Client: A tyrosine sits among charged residues on one helix of my target, a BON domain-containing protein from Nitrospira. I have a 72-residue, two-helix minibinder for that site.

Target: MNHFSSYSFSDGWHHIPALLIMALVFTSFGCGSPLGHDAEVSDRNEYIAGRVKVALMQEGLDAAPINIIVRNGVVTLGGFVEKGPQRQTAEKAASNVPGVDSVINDIQVK

Starting binder: DDEDEEEAARRRRRQIQQLVRVFRQIERELERAMRRARAAGDRALEERLIRQLNQAYRFFDRILNAYSRASN

In silico complex, binder last:
């Protein structure tokens, strides 16, 4: 894509690397895993944790050292944030994730 | 010097938000497929889609770590 749009310093150019990254994620296949093991429970816990991670990123908490542990629909948030409202923001974001039954908020404010 | 660091931090945050938006599109599509599989009672497909989502989350986490290390 080399027409003179870059001459205008359009912000649209920042989307191209993201699209390539998305394509790589889609083409990056995982190995076929056997079905019917305890892996199903582990896979669902990992999914919920990943969803929570993304929700925290959307709230601007990407730099905070927040740990996420998921067991049986219970999300435990640990680690540190710099400001008190960030602690509550993290809890609210996690509680909004489908599959989360409750949130234990062990985040401390530095 | 502090102004340069502040500007770089704003640019990095903007790039991360763009990455999050793109990842959310993939997430929404896979979640829709997962819900359709659940409604159809196709548990094997639902589990396969969950594994694909987990691979995407792991890849996303690697990219975020790379962005954080590139802040030097």
């Amino acid at each position: 894509m080399n027409h003179f749009s870059s001459y205008s310093f359009s912000d649209g150019w920042h989307h191209i690397p993201a699209l390539l990254i998305m394509a790589l994620v889609f083409t990056s296949f995982g190995c076929g895993s056997p079905l019917g093991h305890d892996a199903e429970v582990s896979d669902r816990n990992e999914y919920i944790a990943g969803r929570v991670k993304v929700a925290l990123m959307q709230e601007g908490l990407d730099a905070a050292p927040i740990n996420i542990i998921v067991r049986n629909g219970v999300v435990t948030l640990g680690g540190f944030v710099e400001k008190g409202p960030q602690r509550q923001t993290a809890e609210k974001a996690a509680s909004n994730v489908p599959g989360v039954d409750s949130v234990i908020n062990d985040i401390q404010v530095k | 010097d502090d102004e340069d660091e502040e500007e770089a931090a704003r640019r990095r945050r903007r790039q991360i938000q763009q990455l999050v938006r793109v990842f959310r599109q993939i997430e929404r599509e896979l979640e829709r497929a997962m819900r359709r599989a659940r409604a159809a009672g196709d548990r094997a497909l639902e589990e396969r889609l969950i594994r694909q989502l987990n691979q995407a989350y792991r890849f996303f986490d690697r990219i975020l770590n790379a962005y954080s290390r590139a802040s030097n």

Consultant: That is the target's Y47, which meets binder residues E31, M34, L53, N54 and Y57. All structures and outcomes here are computed, so experiments might show something different.

Client: The first design changes V to T at binder position 20 and F to Y at 60. V20 touches target M57 and Q58; F60 touches target V54 and M57. Does this tend to improve or spoil binding?

Consultant: It greatly improves predicted binding, making this the parent, the design we build on. T20 keeps Q58, and Y60 keeps both partners. Hydroxyls may suit this partly polar patch, but neither mutation can be credited alone.

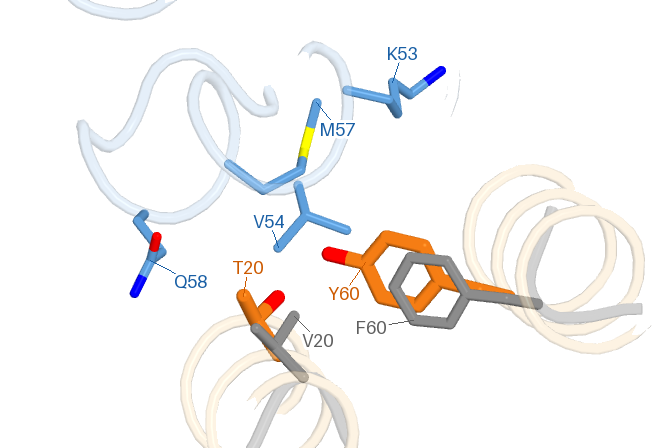
V to T at 20 and F to Y at 60, with old side chains gray, new ones orange, and target K53, V54, M57 and Q58 blue. Only one of the repeated predictions is pictured each time, with dashes for its possible hydrogen bonds; only those that persist from model to model count as bonds in the text.

Client: Binder E47 lies against target E40. Is E to M at 47 better, worse or a tie?

Consultant: Better, by prediction, and it becomes the parent. M47 rests against target E40 and R44, while binder R51 gains a salt bridge to target D43. Removing repulsion between two acids probably helps.

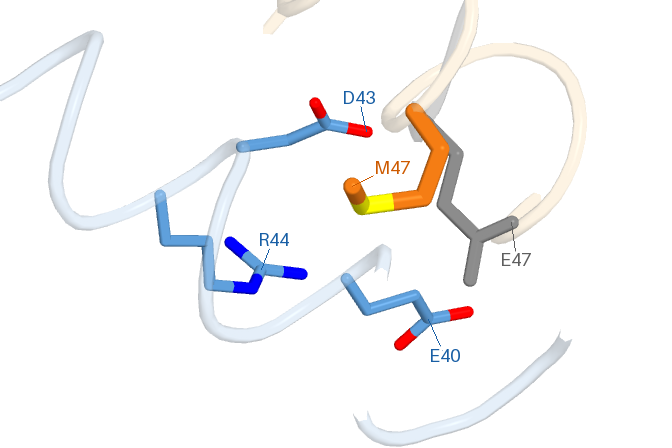
E to M at 47, beside target E40, D43 and R44.

Client: Take I to N at 26, R to H at 51 and F to L at 59. I26 touches target A18, I21 and M22; R51, target P34 and D43; F59, target I21 and L24. Would ordering this give me a better binder?

Consultant: No, an equivalent one is expected, so the parent stays. N26 keeps only M22, H51 has no stable partner, and L59 grazes I21 and L24. The thinner contacts don't explain the tie.

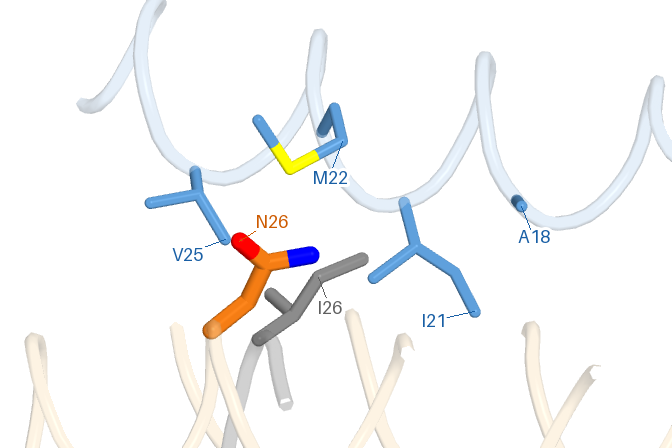
I to N at 26, near target A18, I21 and M22.

Client: Next come T to H at 20, M to I at 47 and R to Q at 58. T20 skims target V54, M57 and Q58, M47 meets target E40 and R44, and R58 pairs with target E46. Is association disrupted?

Consultant: Yes, severely, in the prediction. No reliable bound arrangement emerges, so contacts cannot identify the cause.

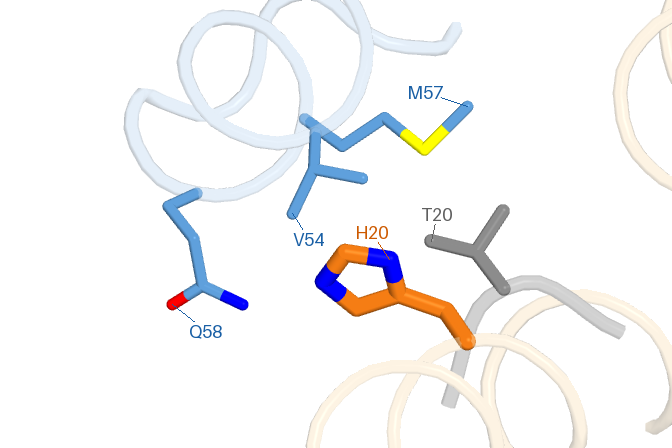
T to H at 20, near target V54, M57 and Q58.

Client: Binder Q17 hydrogen-bonds to target M57's backbone, and F59 touches target I21 and L24. Do Q to F at 17 and F to V at 59 weaken or strengthen binding?

Consultant: They weaken predicted binding sharply, leaving the binder's placement uncertain. Phenylalanine's side chain cannot make that hydrogen bond and valine has less reach, so either could contribute.

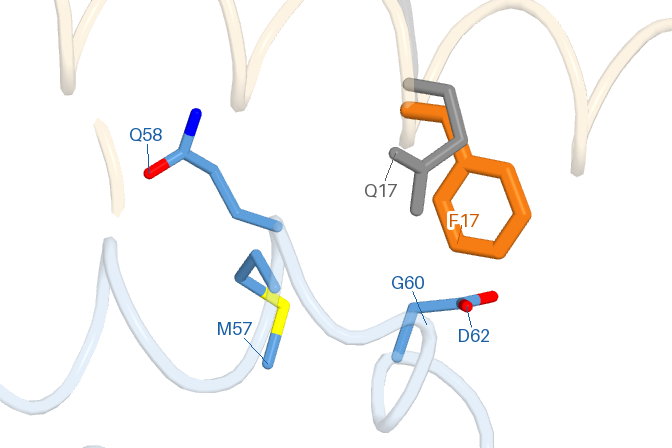
Q to F at 17, overlaid on the parent's pose, near target M57, Q58 and D62.

Client: Binder E27 forms a salt bridge with target R51. Does E to L at 27 improve or spoil binding?

Consultant: It spoils modelled binding badly. L27 only brushes target V54, binder Y60 loses that valine, and binder I16 loses target D62. Giving up the charge pair is a plausible cause.

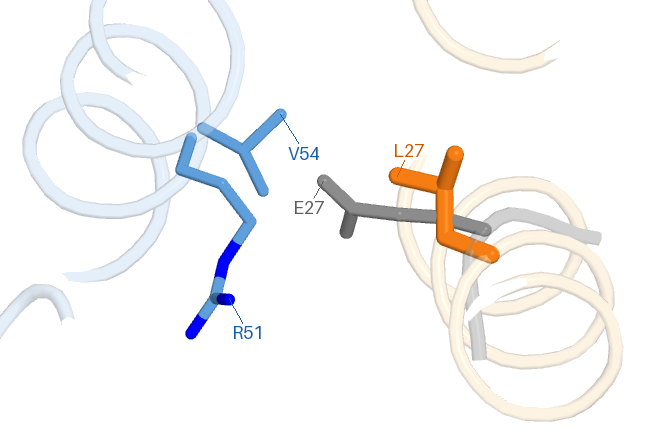
E to L at 27, beside target R51 and V54.

Client: Binder Q55 touches target S28. How would you tag Q to L at 55: better, worse or tie?

Consultant: A predicted tie, so it isn't kept. L55 meets target L24 instead, and binder I26 loses target A18. The changes may offset each other.

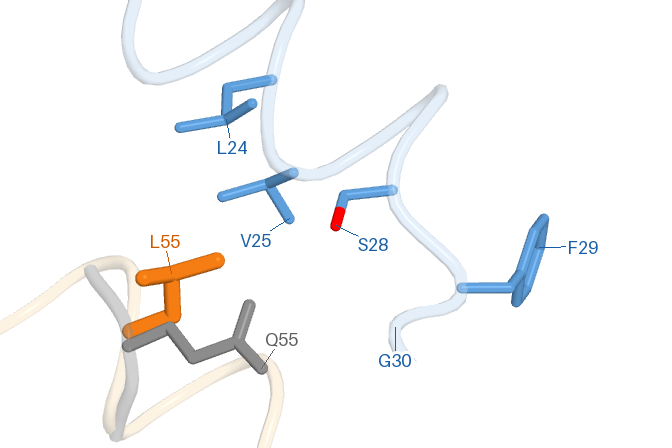
Q to L at 55, near target L24, V25 and S28.

Client: Consider E to R at 29, L to R at 45 and D to N at 61. Only D61 has a steady partner, through a salt bridge to target K53. Would I get a better binder?

Consultant: Yes, a better one is predicted, and all three enter the parent. Neither arginine holds a target contact, N61 grazes K53, and binder Q18 gains target H14. These contacts don't clearly explain the gain or single out a mutation.

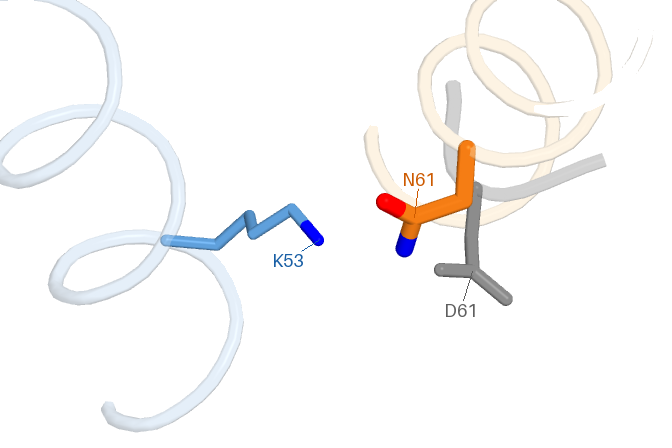
D to N at 61, beside target K53.

Client: Binder I26 touches target A18, I21 and M22, and binder E46 pairs with target R44. Do I to V at 26 and E to R at 46 disrupt association?

Consultant: Yes, computed association suffers greatly. V26 retains only I21, R46 has no lasting partner, and binder E31 stops packing against target Y47, though I50 gains it. Charge reversal near R44 is my suspect, since an earlier design tolerates asparagine at 26, but it isn't isolated.

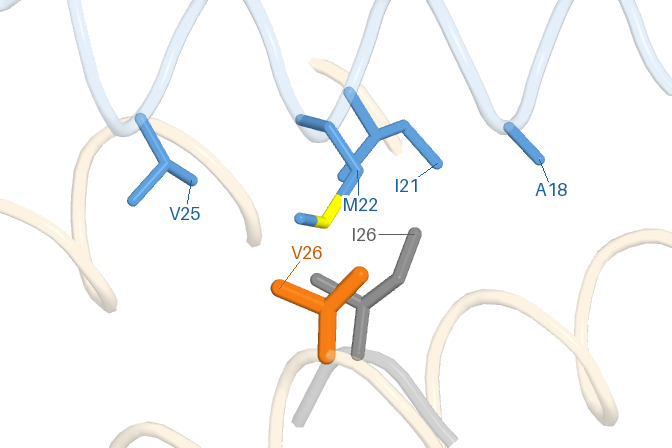
I to V at 26, near target A18, I21 and M22.

Client: Now A to G at 8, E to L at 27 and Y to I at 57. A8 has no stable target contact, E27 now leans on target V54, and Y57 spans target Y47, G50, R51 and V54. Weaker or stronger?

Consultant: Predicted binding weakens. G8 stays unengaged, L27 meets R51, and I57 keeps only Y47 and G50. Losing the ring's coverage may contribute.

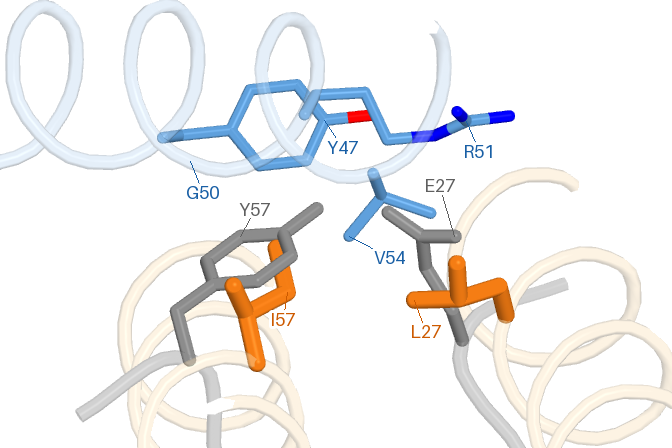
Y to I at 57 and E to L at 27, with target Y47, G50, R51 and V54.

Client: What about R to A at 24, E to L at 27 and R to D at 43? R24 touches target Q58 near target R51, E27 meets target V54, and R43 pairs with target E40. Is binding improved or spoiled?

Consultant: Badly spoiled, the prediction says. A24 and L27 make only glancing contacts, and binder Y60 loses target M57. D43 pairs with target R44 but sits near the negative E40. Lost packing and repulsion could both matter.

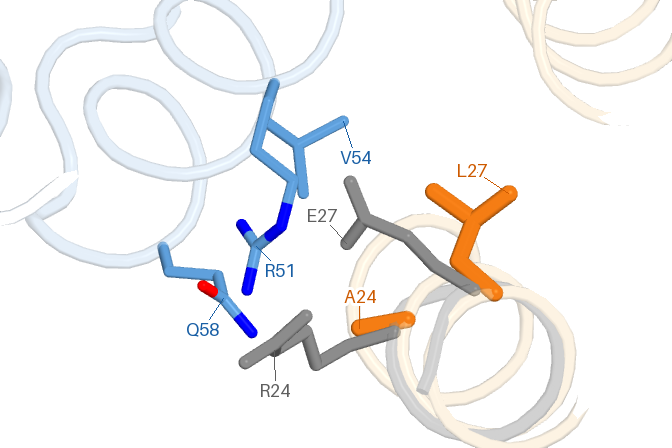
R to A at 24 and E to L at 27, with target R51, V54 and Q58.

Client: And Y to I at 57 alone, replacing the ring across target Y47, G50, R51 and V54: better, worse or tie?

Consultant: Far worse, as computed. I57 again loses R51 and V54. Glycine leaves a hollow that a broad ring probably fills better. The contacts don't explain why the earlier triple mutant suffers less.

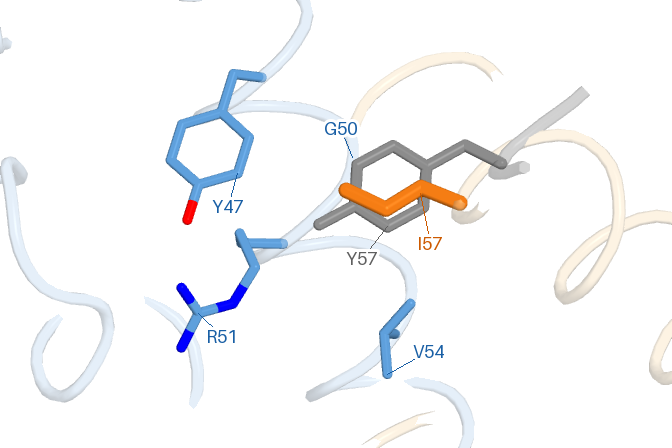
Y to I at 57, with target Y47, G50, R51 and V54.

Client: Binder M34 rests on target Y47. Would M to I at 34 buy me a better binder?

Consultant: No, expect a much worse one. I34 loses Y47, and binder E31 loses both its hydrogen bond and its packing there, although I50 gains contact. Methionine's long, flexible chain probably reaches where branched isoleucine cannot.

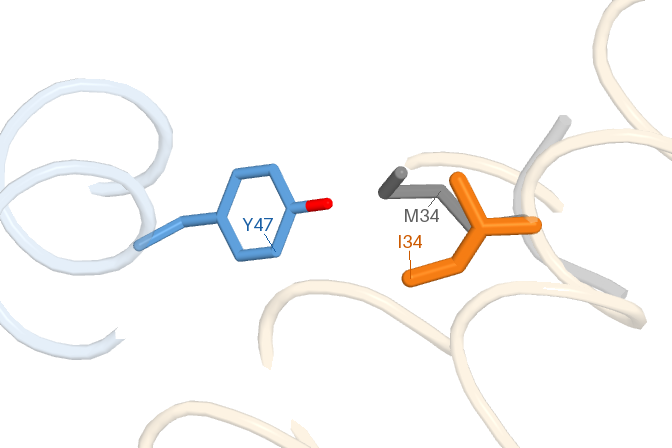
M to I at 34, beside target Y47.

Client: Binder R13 grazes target D62, and Q55 hydrogen-bonds to target S28. Do R to Q at 13 and Q to D at 55 disrupt association?

Consultant: No, predicted association is about the same, and the parent stays. The binder shifts: Q13 hydrogen-bonds to D62, D55 brushes target T27, and binder V22 and I26 lose target A18. Gains and losses may cancel.

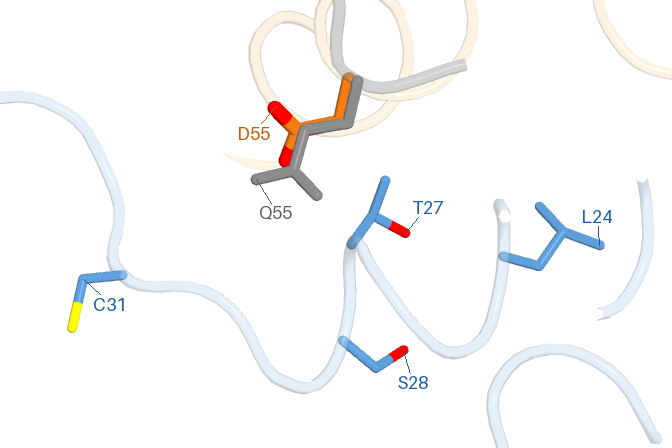
Q to D at 55, near target L24, T27 and S28.

Client: Binder I16 lightly touches target D62. Does I to L at 16 weaken or strengthen binding?

Consultant: It weakens modelled binding. L16 has no steady partner, binder F23 trades target V54 for M57, and R24 loses target Q58. The different branching may nudge packing along the helix.

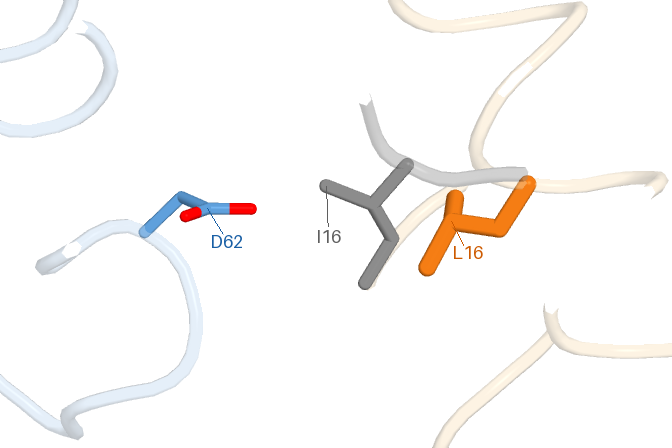
I to L at 16, beside target D62.

Client: Take E to L at both 3 and 27, with E to D at 31. E3 has no stable target contact, E27 touches target V54, and E31 hydrogen-bonds to target Y47 and pairs with target R51. Does that improve or spoil binding?

Consultant: It spoils predicted binding severely, with no trustworthy pose to inspect. Aspartate may be too short to link both partners, but leucine at 27 could explain the loss alone.

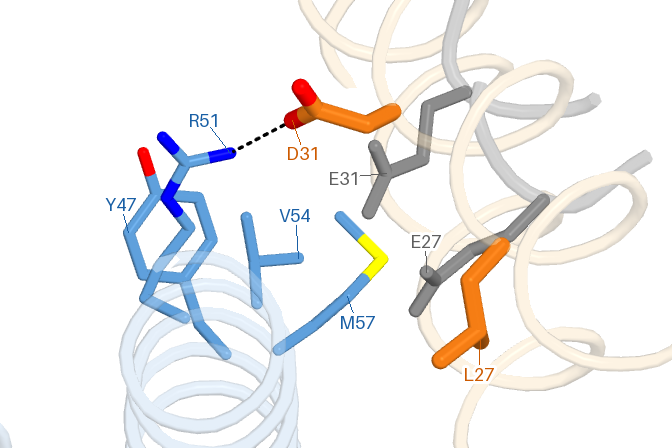
E to D at 31 and E to L at 27, with target Y47, R51, V54 and M57.

Client: Which design comes out best overall?

Consultant: The one carrying T20, R29, R45, M47, Y60 and N61. It is predicted to bind far better than the start, with a confidently modelled interface.

Its sequence: DDEDEEEAARRRRRQIQQLTRVFRQIERRLERAMRRARAAGDRAREMRLIRQLNQAYRFYNRILNAYSRASN

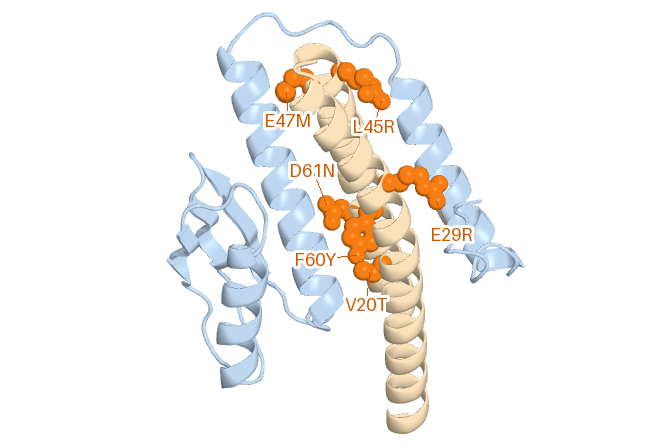
The final complex, with target pale blue, binder pale orange and side chains that differ from the start as orange spheres.

Client: What does this target want from a binder?

Consultant: The predictions favor surrounding target Y47 and its neighbors with a broad aromatic at binder position 57, a long flexible side chain at 34 and glutamate at 27. Single mutations support those choices, along with isoleucine over leucine at 16 and methionine over an acid at 47, opposite target E40.

With less direct evidence, they favor keeping binder E31 against target Y47 and R51, N54 on the target's backbone, and complementary charges at binder 43, 46 and 58, facing target E40, R44 and E46. T20 and Y60 are favored together near target M57, while position 55 appears tolerant. Avoid leucine at 27 and isoleucine at 34 or 57, and be wary of reversing the charges at 43 or 46.